# Fitting a nanobody to the strands of a bacterial epimerase

How does a protein grip a surface where greasy side chains, charges and exposed backbone lie side by side? That is the problem posed by this site on bacterial dTDP-4-dehydrorhamnose 3,5-epimerase, where several strands adjoin an acidic loop. A binder must cover the nonpolar groups without leaving polar ones stranded. Every structure and outcome here comes from a prediction of the interface, and none has been confirmed by experiment.

Target sequence: MGDIMDFEVSTLLKHNDHRGYLVEFLKAADLQDHNKQFGQIYYVTFNQKDIIRGNHYHKLTEEWFGVLFGSLQVVLQDVNTNERKIFELHSSEDEFIRLRIGKEIAHAFKCLGESAILLDYANKEYDYGDTDRFPYILLEE

Starting nanobody: QVQLVESGGGLVQPGRSLRLSCAASGYDVEYSGMAWYRQAPGKQRELVASILVSGRTKYADSVKGRFTISRDNGKNTVYLQMNSLKPEDTAVYYCNVYGSDYWGQGTQVTVSS

The predicted pose of the binder on its target:
Amino acid sequence: MGDIMDFEVSTLLKHNDHRGYLVEFLKAADLQDHNKQFGQIYYVTFNQKDIIRGNHYHKLTEEWFGVLFGSLQVVLQDVNTNERKIFELHSSEDEFIRLRIGKEIAHAFKCLGESAILLDYANKEYDYGDTDRFPYILLEE
Amino acid sequence: QVQLVESGGGLVQPGRSLRLSCAASGYDVEYSGMAWYRQAPGKQRELVASILVSGRTKYADSVKGRFTISRDNGKNTVYLQMNSLKPEDTAVYYCNVYGSDYWGQGTQVTVSS
């Protein structure tokens, strides 16, 4: 996909009942064959308004994000074309939004409310000896 | 900087139509929910219509069947088609990124004989 920015926004069903809801965040069927080997799941918290996380891109890693609680501003930029996208993800919406971010797409997240929780699946384990993280400032405090 | 600019308001007779536009810059309307609100003099701002990321729409009961919200991602613009206008629809109409403090300046709609 030559010049097309490598990210994807998917709307996922919230399966509601009287206890709350369930979301099938990521299934093997959602992945291309080269992504079928398990990588790493983690989540990160934001503990006050305007806290920023990210400000980097990856050369080898793809990630799938979802906001479990709260609301985040998202800024994406293709490091090769400089194309930029700015939008928001809100856990309170009727639909659950999953954001896939591909290689060489810089990304940053800013907390819009008092707190937030961001779920992340990466298709590679984090390697503390070779992090695959390249600083790229999109948002400054 | 994020900017939302509403247009298309005006003075019209009851039963006529207007189409409001909300042009966005510094923000991509495709990937977030968008909404129209209105505020009549002396009243609180109320939700009129919203459009979800998926394209599903919601409407206040008072406008169902008469108003249609839509989105043109290529123009980065959100619309409110208002048909069969009534004097009760008189208000300043505001575009909003759903769940945020991003608001336009508003556009006046006045429905009067």

Residues are numbered sequentially along each chain, without an antibody numbering scheme. All mutations are in the binder's loops, CDR1 to CDR3. Each round modifies the best design so far and is compared with it.

## Round 1

What happens with S54P in CDR2 and Y98V in CDR3?

Result: The pair is strongly disfavored by the calculation. Binder Ser54 originally touches target Thr11 and hydrogen-bonds to Glu95 through both side chain and backbone, while the backbone of binder Tyr98 bonds to target His90. The variant has no reliable placement. Proline lacks both a hydroxyl and a backbone NH, a plausible cost, though the mutations are not separated here.

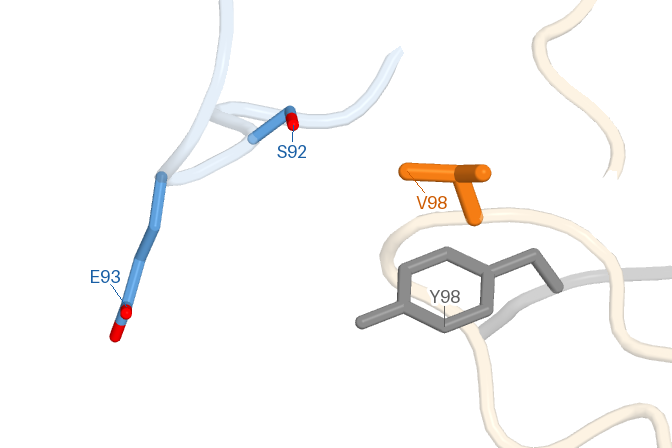
Y98V near target Ser92 and Glu93, with the old side chain gray, the new one orange and target residues blue. Only one of the repeated predictions is pictured each time, with dashes for its possible hydrogen bonds; a bond that most other predictions lack is treated as absent in the text.

## Round 2

How does Y27F in CDR1 fare?

Result: The calculation is indifferent, and tyrosine stays. The ring trades target Phe87 and Glu88 for Ile86, and binder Ser32 loses its hydrogen bond to the Glu88 backbone. The hydroxyl appears dispensable at this stage.

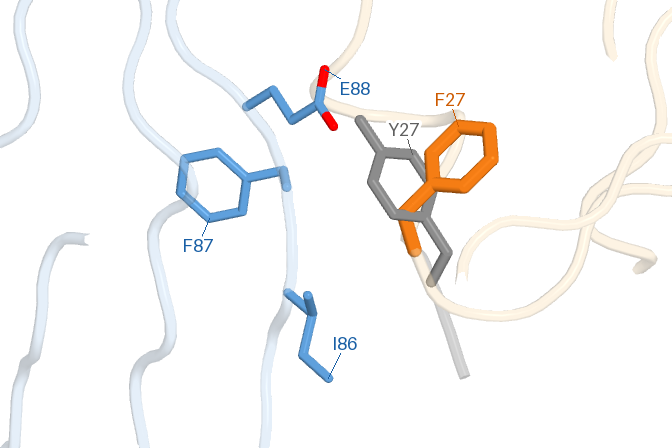
Y27F beside target Ile86, Phe87 and Glu88.

## Round 3

What follows from Y31V in CDR1 with S54L in CDR2?

Result: The calculation strongly disfavors them. Binder Tyr31 spans target Phe7, Val9, Lys85 and Phe87, a reach valine probably cannot match, and leucine cannot replace the serine hydroxyl near target Glu95. With no dependable model of the complex, either loss could be responsible.

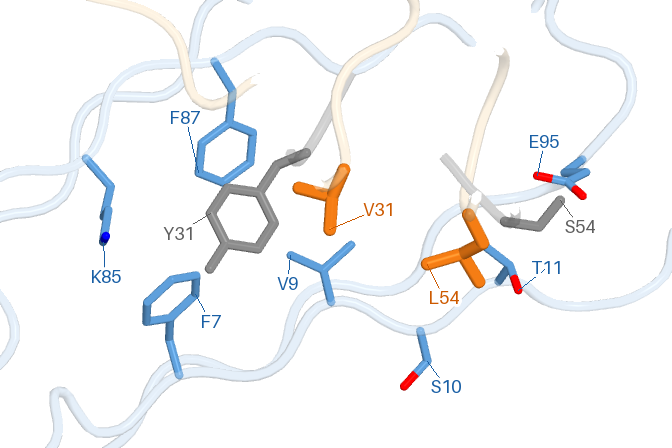
Y31V and S54L laid onto the earlier pose, near target Phe7, Val9, Thr11, Phe87 and Glu95.

## Round 4

What about L52I and R56E, both in CDR2?

Result: This combination is strongly disfavored. Binder Leu52 rests against target Glu95, and binder Arg56 grazes it. Reversing a charge beside the acidic loop may cause repulsion, but isoleucine also changes the shape, and the variant's position is too uncertain to tell.

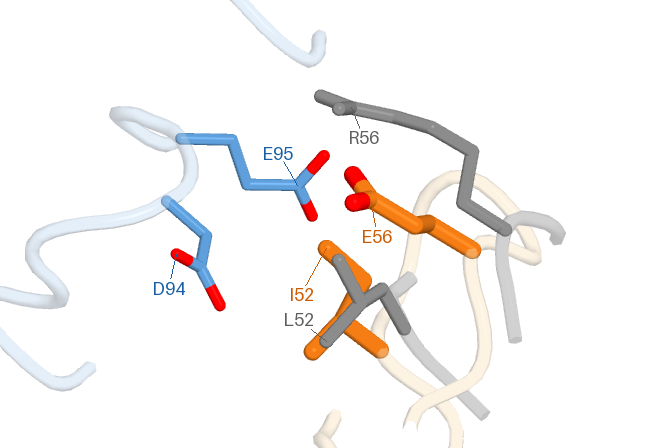
L52I and R56E near target Asp94 and Glu95.

## Round 5

What does S32T do in CDR1?

Result: It is neither favored nor disfavored, so serine remains. Threonine preserves the hydrogen bond to the backbone of target Glu88 and adds contact with that residue, without evident gain.

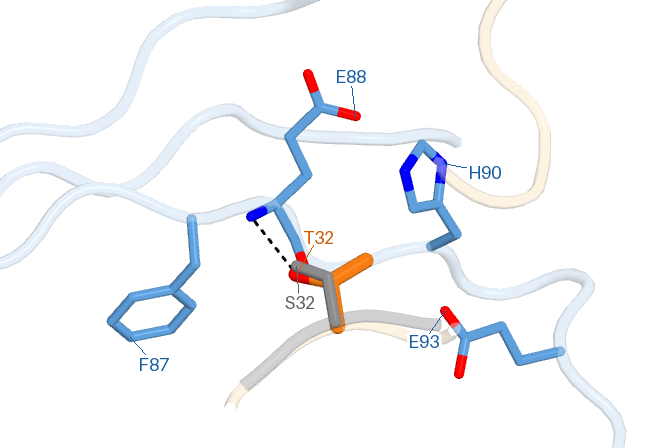
S32T near target Phe87, Glu88, His90 and Glu93.

## Round 6

How do Y31K in CDR1 and S54G in CDR2 compare?

Result: They are heavily disfavored by the calculation, which finds no trustworthy arrangement. Lysine replaces the ring covering target Phe7, Val9 and Phe87 with a charge near target Lys85. Glycine removes the hydroxyl available to target Glu95. Both are plausible liabilities.

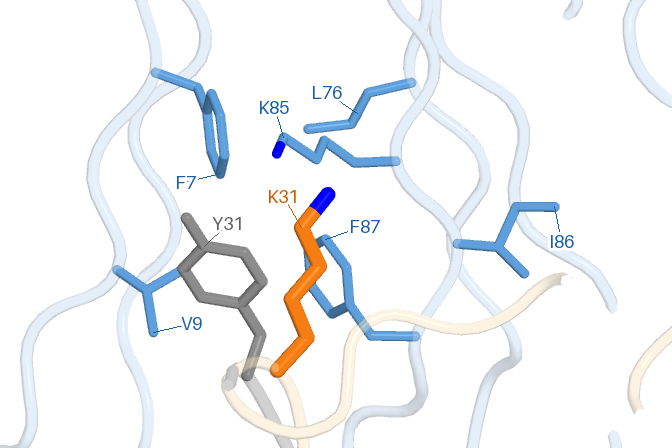
Y31K laid onto the earlier pose, near target Phe7, Val9, Lys85 and Phe87.

## Round 7

What comes of Y27W and Y31F in CDR1?

Result: The calculation disfavors the pair. Binder Trp27 keeps contact with target Glu88 but loses Phe87. Binder Phe31 still covers target Phe7, Val9 and Phe87 but misses Lys85. Keeping both positions aromatic is not enough, perhaps because the exact ring shapes matter.

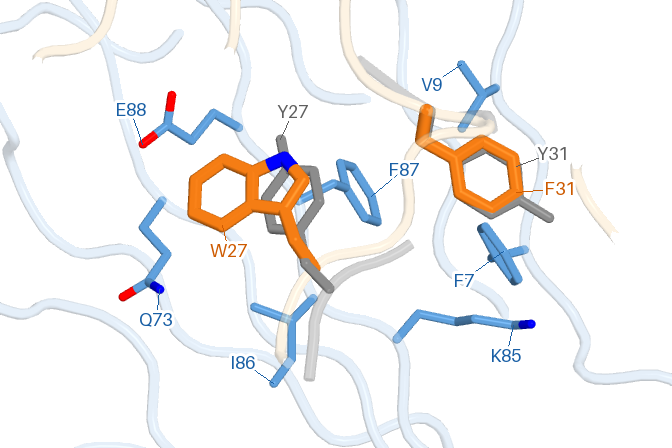
Y27W and Y31F among target Phe7, Val9, Lys85, Phe87 and Glu88.

## Round 8

What is the effect of S54D in CDR2?

Result: The calculation sees little difference, and serine is retained. Aspartate still touches target Thr11, but gives up the hydrogen bonds to Glu95 and brings like charges together. Binder Val53 leaves Thr11 and bonds to Glu95 through its backbone, while binder Val97 meets target Glu88. These adjustments may offset the cost.

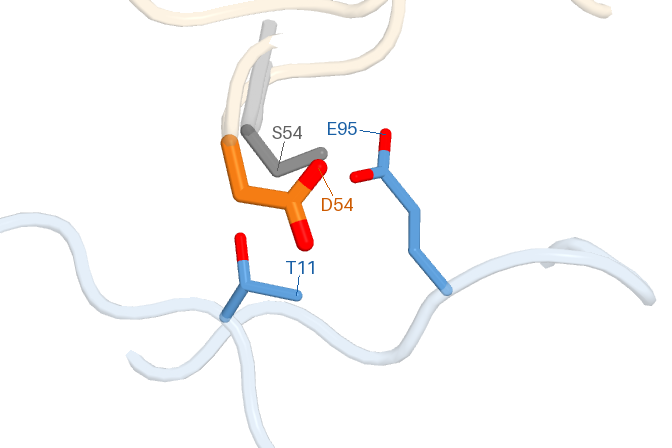
S54D beside target Thr11 and Glu95.

## Round 9

Where does S32L in CDR1 lead?

Result: It is favored by the calculation and carried forward. Leucine gives up the hydrogen bond to the target Glu88 backbone and lies against Phe87 and Glu88. Binder Tyr27 lets go of Phe87 and gains a hydrogen bond to Glu88. Leucine reaches the target's ring where threonine did not, suggesting that nonpolar coverage is worth more here than the original bond.

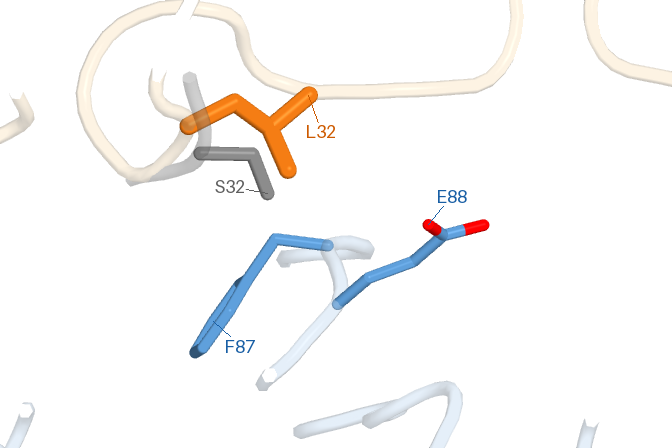
S32L beside target Phe87 and Glu88.

## Round 10

What happens with G33K in CDR1 and G99N in CDR3?

Result: The calculation favors the pair, and both join the best design so far. The glycines only brushed target Glu93 and His90, respectively. Binder Lys33 now forms a salt bridge with target Asp94, while binder Asn99 leans on His90 and hydrogen-bonds to Ser92. Binder Tyr27 regains target Phe87, though binder Arg56 loses a salt bridge to Glu95. Both new side chains suit this polar region, and the credit cannot be divided.

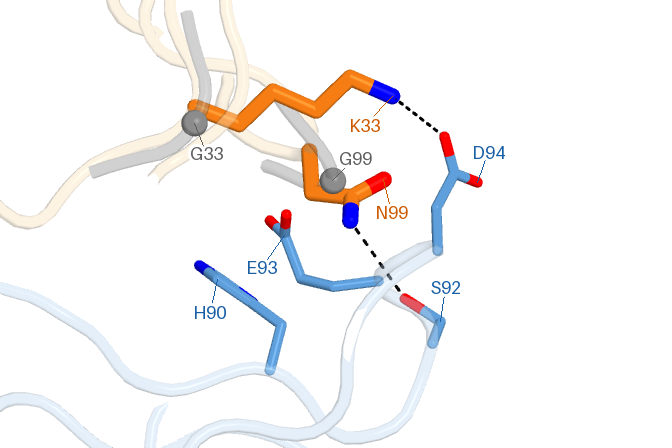
G33K and G99N near target His90, Ser92, Glu93 and Asp94.

## Round 11

How do L32Y and K33Y in CDR1 fare?

Result: Together they are strongly disfavored, and no convincing complex emerges. Tyrosine cannot reproduce the salt bridge from binder Lys33 to target Asp94, and a ring may be too bulky where binder Leu32 meets target Phe87 and Glu88.

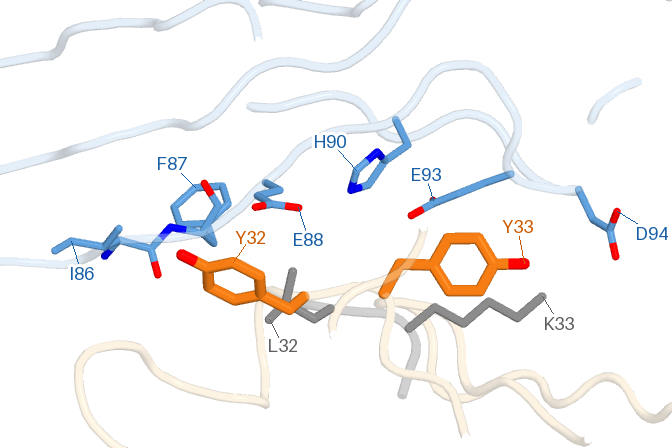
L32Y and K33Y near target Phe87, Glu88 and Asp94.

## Round 12

What about D28Q in CDR1 with R56N in CDR2?

Result: The calculation strongly disfavors this variant. Like aspartate, binder Gln28 touches target Lys85 and hydrogen-bonds to the Ile86 backbone. Binder Asn56 loses arginine's faint contact with target Glu95. The contacts do not explain so large a drop, although each mutation removes a charge near an opposite one.

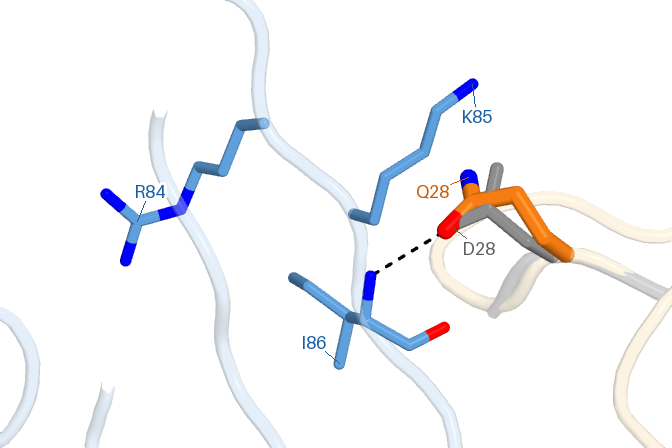
D28Q beside target Arg84, Lys85 and Ile86.

## Round 13

What follows from D28E and L32I in CDR1?

Result: They are strongly disfavored. Binder Glu28 keeps the backbone pairing with target Ile86 but loses the side-chain hydrogen bond, and binder Ile32 touches Phe87 without Glu88. Binder Tyr27 also leaves target Gln73 and Phe87, and binder Asn99 loses its bond to Ser92. Small changes in length and branching seem to unsettle the wider interface.

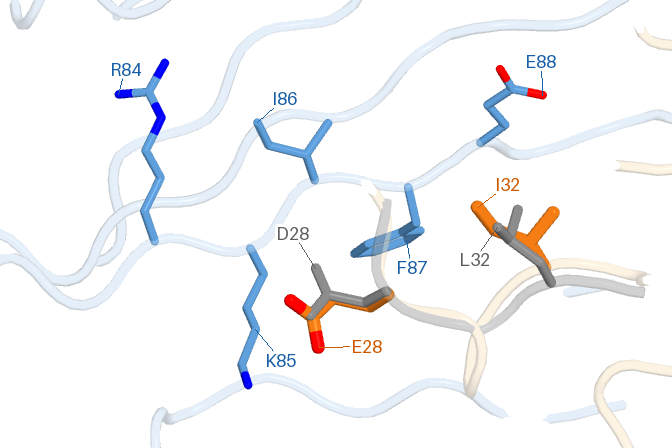
D28E and L32I along target Lys85, Ile86, Phe87 and Glu88.

## Round 14

What does V53M do in CDR2?

Result: This single mutation is strongly disfavored by the calculation. Methionine keeps target Ile97 but exchanges Thr11 for Val9. Binder Ser54 loses its backbone bond to target Glu95, and binder Asn99 no longer lies against His90. The longer chain probably displaces a loop that valine seats well.

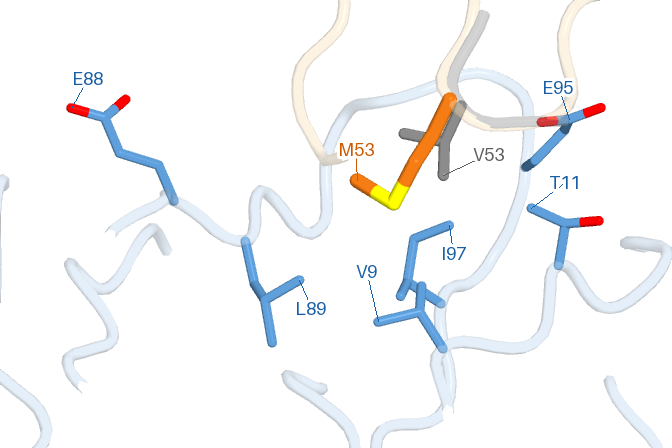
V53M among target Val9, Thr11, Glu95 and Ile97.

## Round 15

How do Y27H and D28W in CDR1 compare?

Result: The calculation strongly disfavors them and cannot place the binder reliably. Binder Tyr27 covers target Gln73, Ile86, Phe87 and Glu88, which the smaller histidine may fail to do. Tryptophan puts a large ring where binder Asp28 bonds to the Ile86 backbone. Either could disrupt the fit.

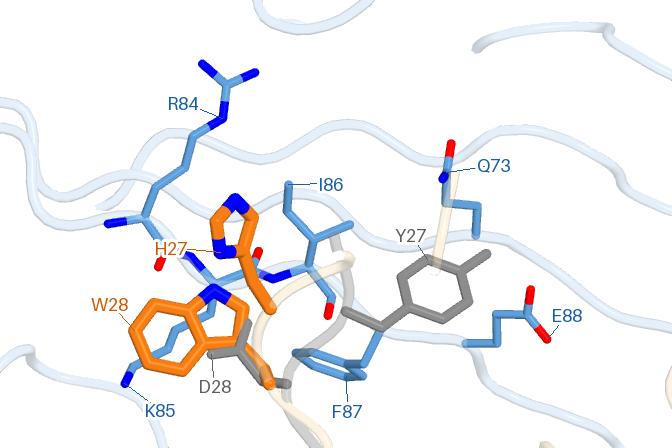
Y27H and D28W laid onto the earlier pose, near target Gln73, Lys85, Ile86, Phe87 and Glu88.

## Round 16

What comes of Y27W and L32I in CDR1?

Result: The pair is heavily disfavored. Binder Trp27 retains target Phe87 and Glu88 but loses Gln73, Ile86 and the hydrogen bond to Glu88. Binder Ile32 misses Phe87. Binder Tyr98 gains contact with target His90, while binder Asn99 loses its bond to Ser92. Reduced coverage of the strands is a likely cause.

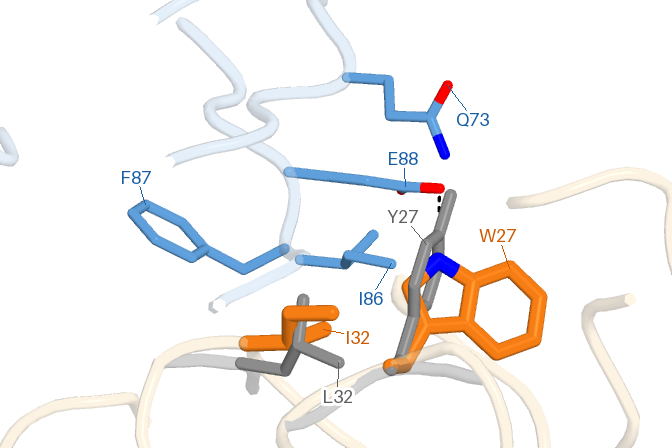
Y27W and L32I beside target Gln73, Ile86, Phe87 and Glu88.

## Round 17

What is the effect of Y98V and D101S in CDR3?

Result: The calculation favors them, and both are kept. By now binder Tyr98 only skims target His90 and Glu93, as does valine, and neither residue at binder position 101 makes lasting contact. The contacts leave the gain unexplained, though removing a negative charge might help against an acidic surface. Valine's acceptance points toward proline as the trouble in round 1, albeit in a different background.

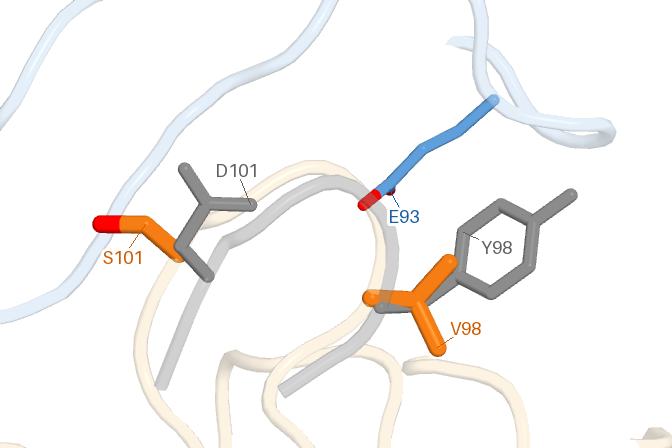
Y98V and D101S with target Glu93.

## Round 18

What happens with D28E and Y31V in CDR1?

Result: This variant is strongly disfavored and has no dependable placement. Glutamate lengthens the side chain that bonds to the target Ile86 backbone, and valine removes the ring covering Phe7, Val9 and Phe87. Each also appears in an earlier disfavored pair, but neither is tested alone.

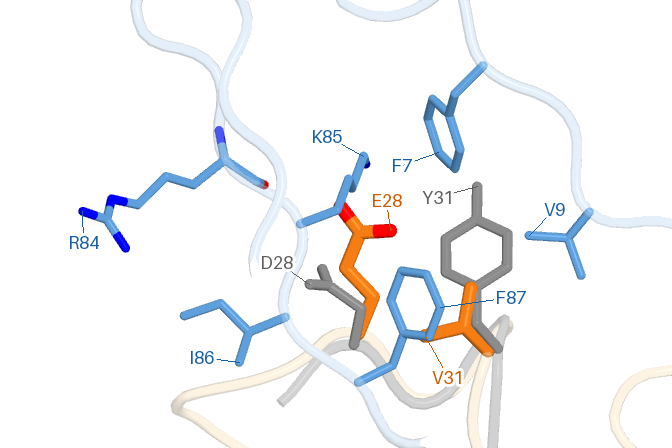
D28E and Y31V laid onto the earlier pose, near target Phe7, Val9, Lys85, Ile86 and Phe87.

## What does this target want from a binder?

The best design overall comes from round 17 and carries S32L, G33K, Y98V, G99N and D101S. The calculation strongly favors it over the start, with moderate confidence in its predicted interface.

Final nanobody: QVQLVESGGGLVQPGRSLRLSCAASGYDVEYLKMAWYRQAPGKQRELVASILVSGRTKYADSVKGRFTISRDNGKNTVYLQMNSLKPEDTAVYYCNVVNSSYWGQGTQVTVSS

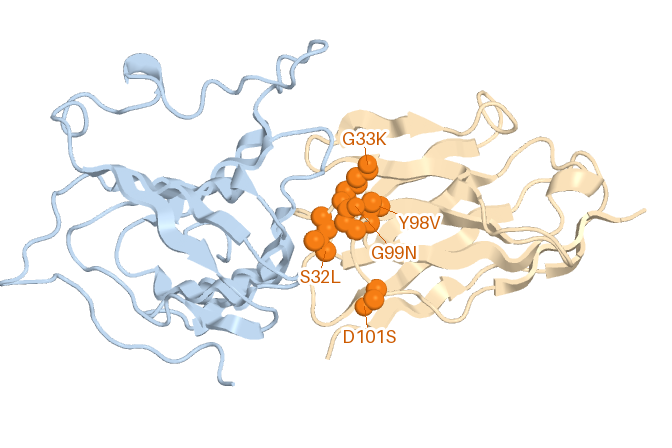
The final complex, with the target pale blue, the binder pale orange and side chains that differ from the start as orange spheres.

Along the strands, the predictions favor close-fitting binder side chains: Tyr27 across target Gln73 and Ile86 to Glu88, Tyr31 over Phe7, Val9 and Phe87, and Leu32 against Phe87 and Glu88. The short binder Asp28 bonds to the target Ile86 backbone, and compact binder Val53 fits against Thr11 and Ile97.

Around the acidic loop, they favor complementary polar groups: binder Lys33 and Lys58 for target Asp94, and binder Asn99 for His90 and Ser92. Binder Leu52 and Ser54 meet target Glu95, although aspartate is tolerated at 54.

The clearest thing to avoid is methionine at binder position 53. Paired mutations also caution against removing the ring at 31, lengthening Asp28, replacing Arg56, or using tryptophan at 27 or isoleucine at 32. Even among chemically similar side chains, the predictions favor those whose length and shape fit the site.